Target, an anti-sigma factor antagonist from Ignavibacteriota (possibly one domain of it): MEINEVKKDTYNLLNVNGRLDSTTAPEFEKALLNSIDAAKENLVNFKDLKYISSSGLRVLLVAAKKLSATGKKLTITAMQDHIKEVFDISGFTGLFNILPENPYEQ

Starting binder, a 71-residue minibinder: SKERLEKRLKKIKKLGKKKVDDFVKNGSSEEEADKIMKEIKELPELRIIYGDDEDDDTIERIERIIKKLQN

Modelled complex:
């Protein structure tokens, strides 16, 4: 798993490549929870995410809780169909702002 | 049948949604997050998708569910 962080004045973006599973979720949790800034748009780009387990979803649940305290949602972008189905089946979809493409990353 | 599978999946989605929405609204700890993820993982259809510590099977499991819905 590789995480690339982009911090700008108006948004923070994490580009996540590879797999979110029980062995990689701690690194993702540290990166995501440290990057969240309630004064900005917060995005996670899953364009190159191939797999997500319950460990990965847990990190996202905690992030959603943190942002909900200020009425904000984490934006998740560019999910492949099989990843999106994991969110849909698990009931996670409504917790996030979901976009088919990332507006800041190519 | 496809219709029966779709009804079961709708029910599972509702249960999952309720649990995660309740945590976001009312939860306060990572222990509660862990409990919610365990409960979601133990739902029958989701156990097939989320197998413990398996790295490669999620895509194949999701494809099986999608195929059942399309047939």
């Amino acid at each position: 798993m590789e995480i690339n962080e982009v911090k700008k004045d108006t948004y923070n973006l994490l580009n996540v490549n590879g797999r979110l599973d029980s062995t990689t979720a701690p690194e993702f949790e540290k990166a995501l929870l440290n990057s969240i800034d309630a004064a900005k748009e917060n995005l996670v780009n899953f364009k190159d995410l191939k797999y997500i387990s319950s460990s990965g979803l847990r990190v996202l649940l905690v992030a959603a809780k943190k942002l909900s305290a200020t009425g904000k949602k984490l934006t998740i972008t560019a999910m492949q169909d099989h990843i999106k189905e994991v969110f849909d089946i698990s009931g996670f979809t409504g917790l996030f702002n979901i976009l088919p493409e990332n507006p800041y990353e190519q | 049948s496809k219709e029966r599978l779709e009804k079961r999946l709708k029910k599972i989605k509702k249960l999952g949604k309720k649990k995660v929405d309740d945590f976001v609204k009312n939860g306060s700890s990572e222990e509660e997050a862990d409990k919610i993820m365990k409960e979601i993982k133990e739902l029958p259809e989701l156990r097939i998708i989320y197998g413990d510590d398996e790295d490669d099977d999620t895509i194949e499991r999701i494809e099986r569910i999608i195929k059942k819905l399309q047939n």

The site is mostly helical. The target offers a hydrophobic patch of Leu57, Leu61, Val86, Ile89, Phe92 and Leu95, with charged Arg58 and Lys65 alongside. The effect of each substitution is inferred from predicted structures, so both structures and outcomes are computed, not measured. Each variant is compared with the baseline, the best design so far.

The first variant combines E30R and I62V. The binder's Glu30, in helix 2, forms a salt bridge with target Arg58 but lies near target Glu29; its Ile62, in helix 3, rests on target Val86. Predicted binding drops sharply. No reliable pose emerges, though placing one arginine beside another is a plausible cause.

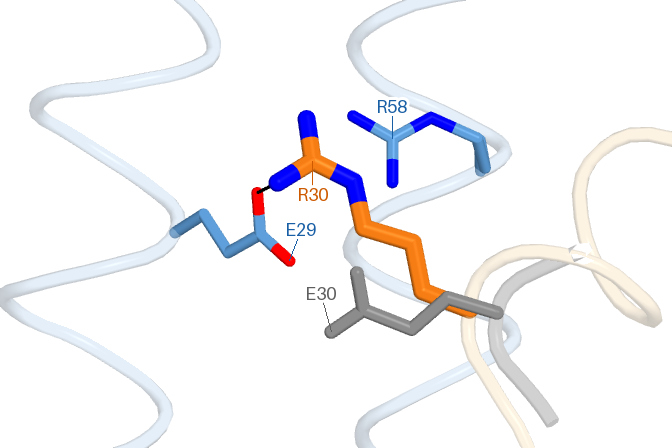
E30R beside target Glu29 and Arg58, with the old side chain gray, the new one orange and target residues blue. Here and below, any dashes link polar atoms that lie close in one sampled model; the description keeps to bonds found in a majority of the models.

Next come K25M and D34E. Binder Lys25, in helix 1, grazes target Lys65, while Asp34, in helix 2, pairs with target Arg58. The variant gives a predicted affinity loss. Its placement is uncertain, but glutamate keeps the charge, so side-chain length may matter, unless the methionine is responsible.

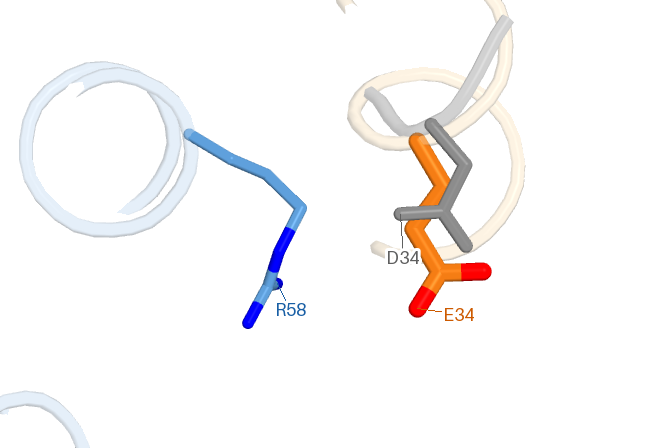
D34E with target Arg58.

V24A and A33Q follow. Binder Val24, in helix 1, contacts target Leu95 and hydrogen-bonds to Lys65 through its backbone; Ala33, in helix 2, brushes target Arg58, Leu61 and Val62. Modelled binding comes out far below the baseline. Without a dependable structure, lost hydrophobic bulk at 24 and added polarity at 33 both remain suspects.

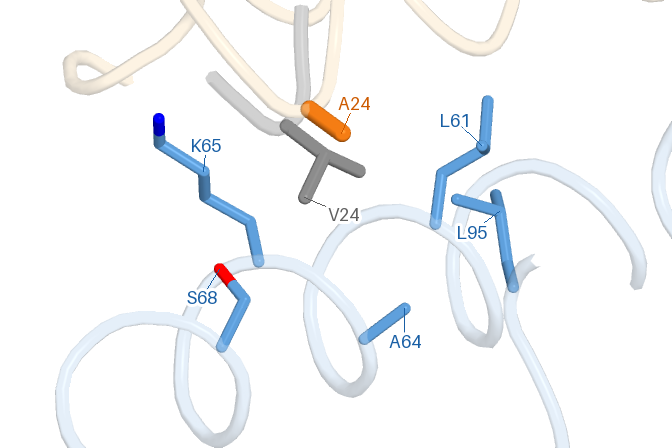
V24A among target Leu61, Ala64, Lys65 and Leu95.

A33E and D34N alter that same alanine and the aspartate paired with target Arg58. With both in place, predicted binding falls. The pose is unresolved, but shifting the negative charge one position apparently fails to replace the salt bridge.

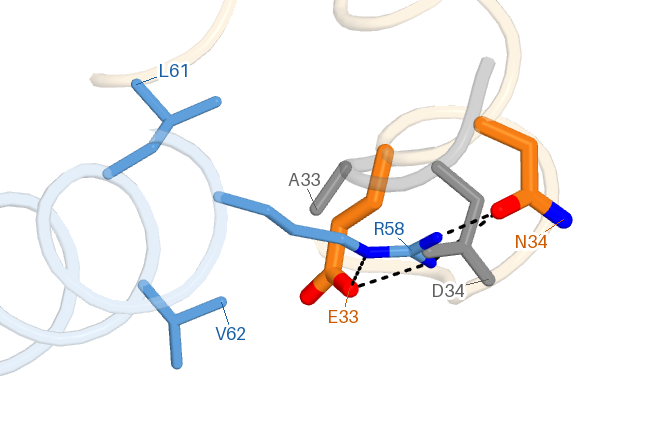
A33E and D34N near target Arg58, Leu61 and Val62.

Now take P44L and D55N. Binder Pro44, in helix 2, has no consistent target contact, and loop residue Asp55 makes a backbone hydrogen bond to target Arg19. Predicted binding goes up, and this becomes the baseline. The binder shifts: Leu44 meets target Val86, Ile40 meets Ser90 and Phe92, and Val24 reaches Ala64. The Arg19 bond, Glu30's contacts and Val20's contact with Leu61 disappear. Leucine probably supplies a better helix and more hydrophobic surface, though neither substitution is tested alone.

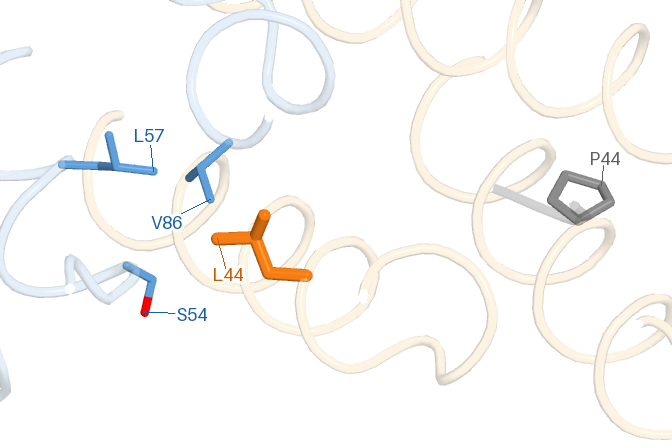
P44L with target Ser54, Leu57 and Val86, the old binder overlaid on the new pose.

K25Q and D34N revisit the binder lysine grazing target Lys65 and the aspartate bridging to Arg58. The result is a large predicted affinity loss. Gln25 remains peripheral, Asn34 keeps only a hydrogen bond to Arg58, and binder Val24 loses Ala64. Removing the charge attraction is the likeliest explanation.

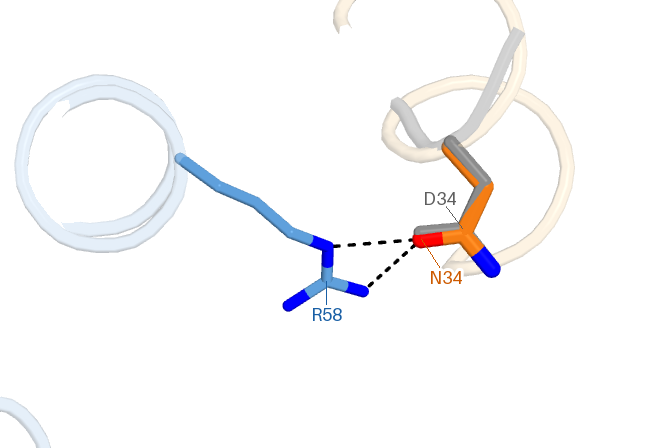
D34N facing target Arg58.

D34T, I40T and K41R all lie in helix 2, where Asp34 pairs with target Arg58, Ile40 covers Ser90 and Phe92, and Lys41 leans on Ser54. Computed binding is much weaker than the baseline's. No trustworthy pose results; the threonines remove both a charge and hydrophobic bulk, and either could be costly.

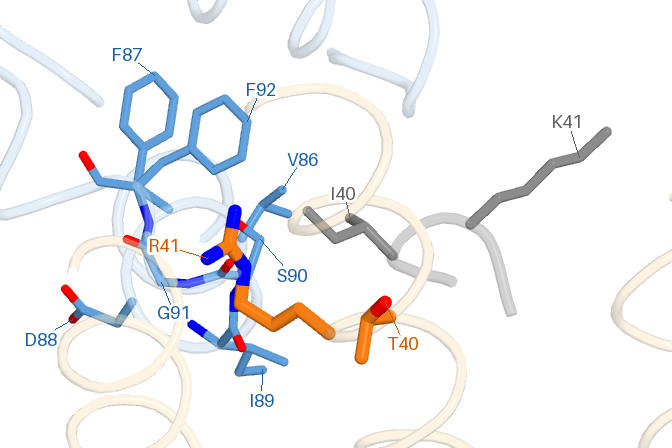
I40T and K41R near target Ile89, Ser90 and Phe92, the variant overlaid on the earlier pose.

The next variant carries V20L, A33L and I62M. Binder Val20, in helix 1, touches target Phe92 and Leu95, Ala33 skims Arg58 and Leu61, and Ile62 now has no stable contact. Predicted binding rises, and all three are kept. Leu20 additionally reaches Leu61 and Gly91, Leu33 settles against Arg58 and Leu61, and Met62 stays off the interface. Glu30 regains its salt bridge, while Val24 loses Leu95. The leucines plausibly fill space around Leu61, but the credit cannot be divided.

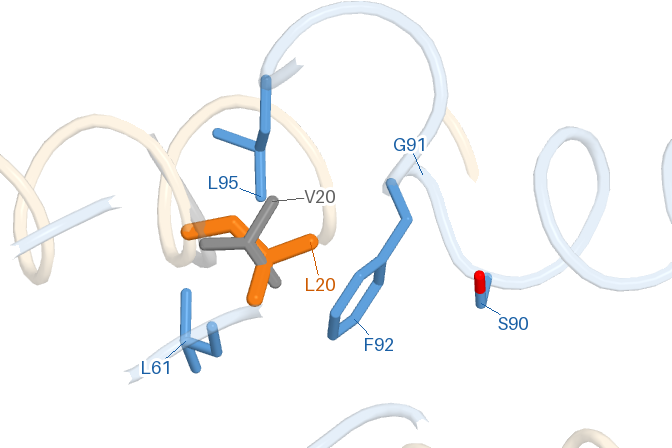
V20L with target Leu61, Gly91, Phe92 and Leu95.

Consider K17I, L33F and I40V. Binder Lys17, in helix 1, barely reaches target Gly91, Leu33 lies against Arg58 and Leu61, and Ile40 against Phe92. Predicted binding goes down steeply. There is no reliable pose to inspect, but a rigid aromatic ring may be too bulky at 33.

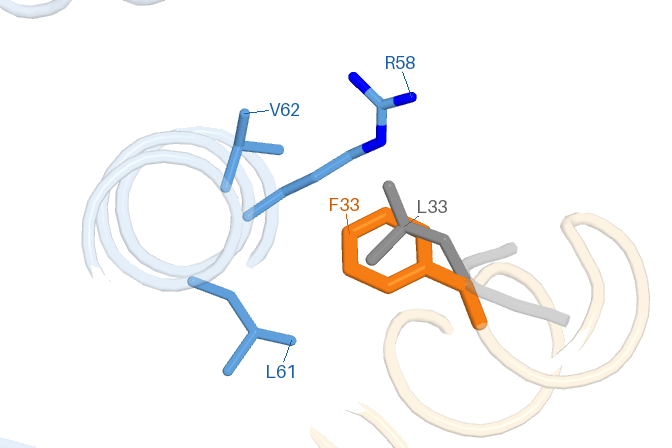
L33F beside target Arg58, Leu61 and Val62.

L20R and R47V replace the binder leucine in the hydrophobic patch and a helix 2 arginine that touches target Ile89 and pairs with Glu85. The variant shows a predicted affinity loss. Arg20 hydrogen-bonds to the Ser90 backbone but gives up Leu61, Val47 retains only Ile89, and binder Met37 loses Phe92. The new bond and a few small gains elsewhere apparently cannot repay the lost packing and salt bridge.

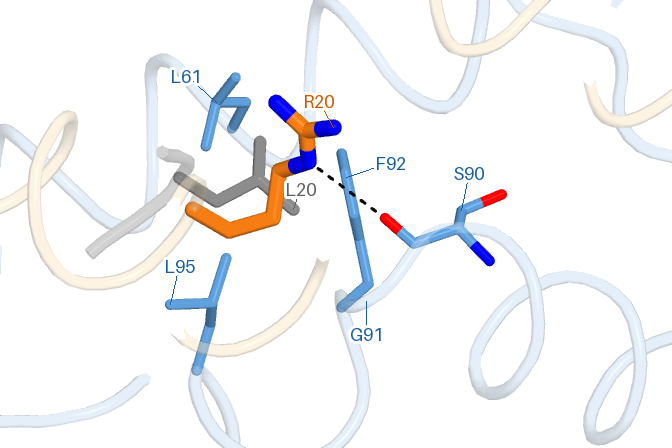
L20R among target Leu61, Ser90, Phe92 and Leu95.

L20H and L44F put rings in place of the binder leucines over target Leu61, Phe92 and Leu95 and over Val86. Modelled binding ends up well short of the baseline. The pose is uncertain; histidine's polarity or phenylalanine's bulk could be at fault.

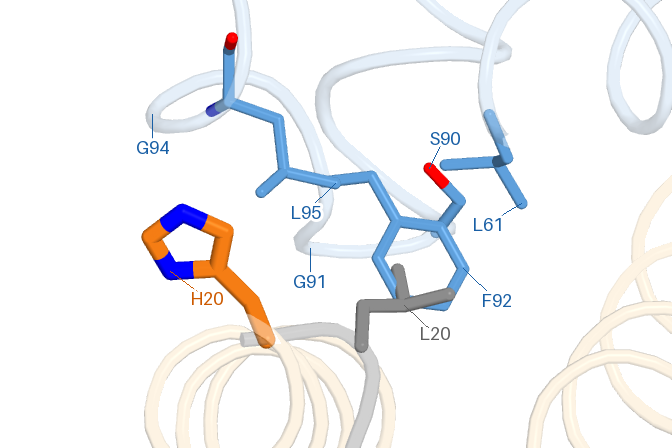
L20H with target Leu61, Phe92 and Leu95.

Then come L43I and E54G. Binder Leu43, in helix 2, sits on target Ile89, while loop residue Glu54 has no lasting contact. With these in place, predicted binding rises, giving a new baseline. Ile43 still touches Ile89, Gly54 remains clear of the target, and Leu44 picks up target Ser54. These small changes do not really explain the gain.

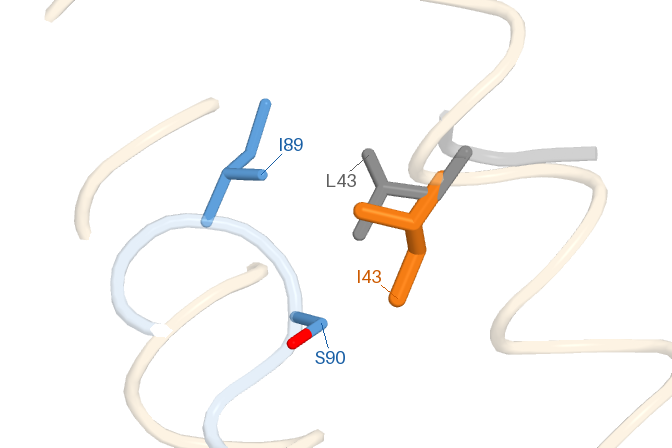
L43I next to target Ile89 and Ser90.

G16A, K17E and I40V involve binder Gly16, in helix 1 and without steady contact, Lys17 at the edge of target Gly91, and Ile40 on Ser90 and Phe92. Predicted binding stays put, and so does the baseline. Ala16 and Glu17 add contact around Gly91, Val40 keeps only Phe92, and binder Leu9 and Lys13 lose Ile89. Gains and losses may cancel, and valine at 40 looks tolerable here.

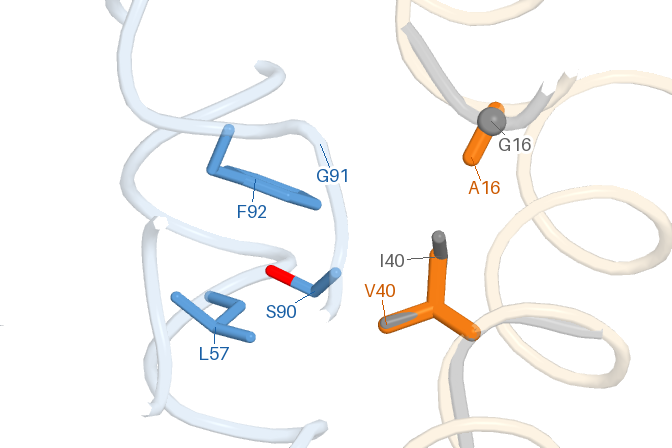
I40V and G16A near target Ser90, Gly91 and Phe92.

In L20V, S28P and I36E, binder Leu20 starts in the hydrophobic patch, loop residue Ser28 skims target Lys65, and Ile36, in helix 2, skims Leu61. The variant brings a large predicted affinity loss. Val20 and Glu36 both miss Leu61, and binder Val24 loses its backbone bond to Lys65. Proline may distort the loop, and glutamate is a poor neighbor for a hydrophobic surface.

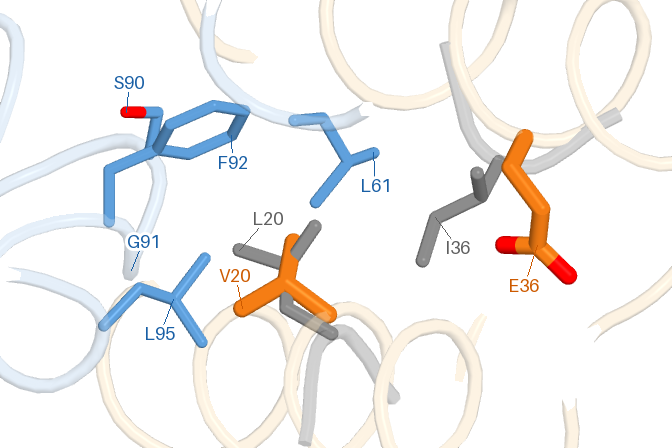
L20V and I36E with target Leu61, Phe92 and Leu95.

K17E, K25E and K41L replace binder lysines near target Gly91, Lys65 and Ser54, respectively. Computed binding is weaker than the baseline's. Glu17 sits closer against Gly91, Glu25 forms no salt bridge, and Leu41 hardly reaches Ser54. That loosened contact or the more negative overall charge might be responsible.

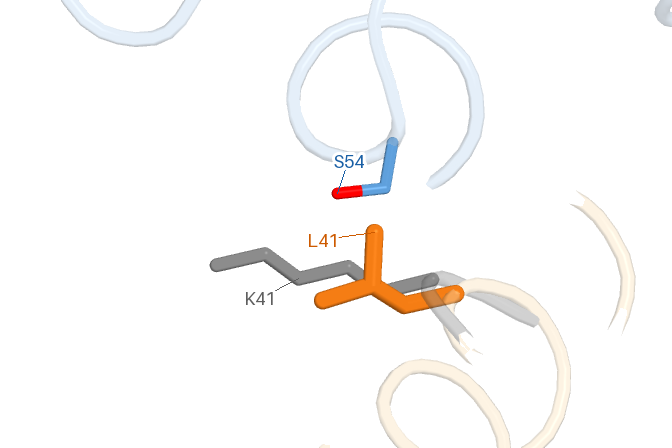
K41L beside target Ser54.

K13S, L20V and I65L change binder Lys13, in helix 1 on target Ile89, Leu20 in the patch, and Ile65, in helix 3 without steady contact. Predicted binding stays level, so the baseline stands. Ser13 keeps Ile89 and hydrogen-bonds to the Asp88 backbone, Val20 loses Leu61 and Gly91, and Leu65 stays away. Since valine is tolerated here, the earlier large loss with L20V probably owes more to S28P or I36E.

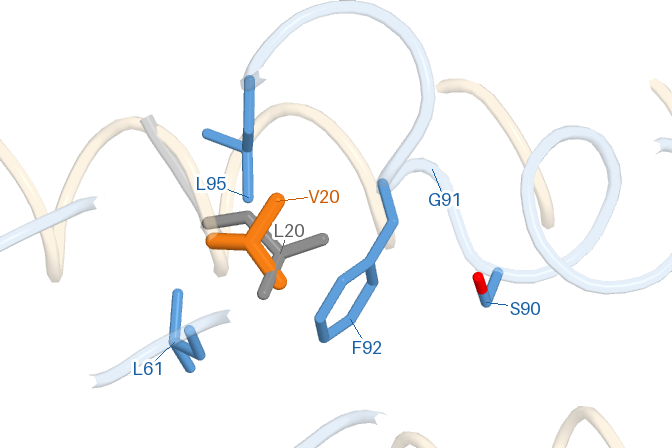
L20V against target Leu61, Gly91, Phe92 and Leu95.

The best design overall carries V20L, A33L, L43I, P44L, E54G, D55N and I62M, and its predicted binding is far better than the starting binder's, with a confidently modelled interface: SKERLEKRLKKIKKLGKKKLDDFVKNGSSEEELDKIMKEIKEILELRIIYGDDGNDDTIERMERIIKKLQN

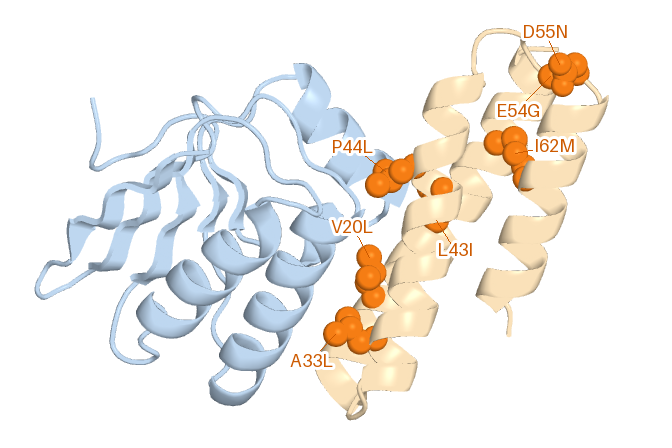
The final complex, target pale blue and binder pale orange, with side chains that differ from the start as orange spheres.

For this target, the predictions favor aliphatic side chains across the hydrophobic patch: leucine at binder positions 20 and 33 around target Leu61, Met37 and Ile40 on Phe92, Ile43 on Ile89, and Leu44 on Val86. Valine can be tolerated at 20 or 40. They also favor acidic Glu30 and Asp34 facing target Arg58, and a binder backbone at 23, 24 and 27 positioned to hydrogen-bond with Lys65. They argue against changing Asp34, reversing the charge at 30, adding polar or charged groups at 20, 33, 36 or 40, aromatic rings at 33 or 44, and proline at 28, although each of those cautions comes from variants with several substitutions.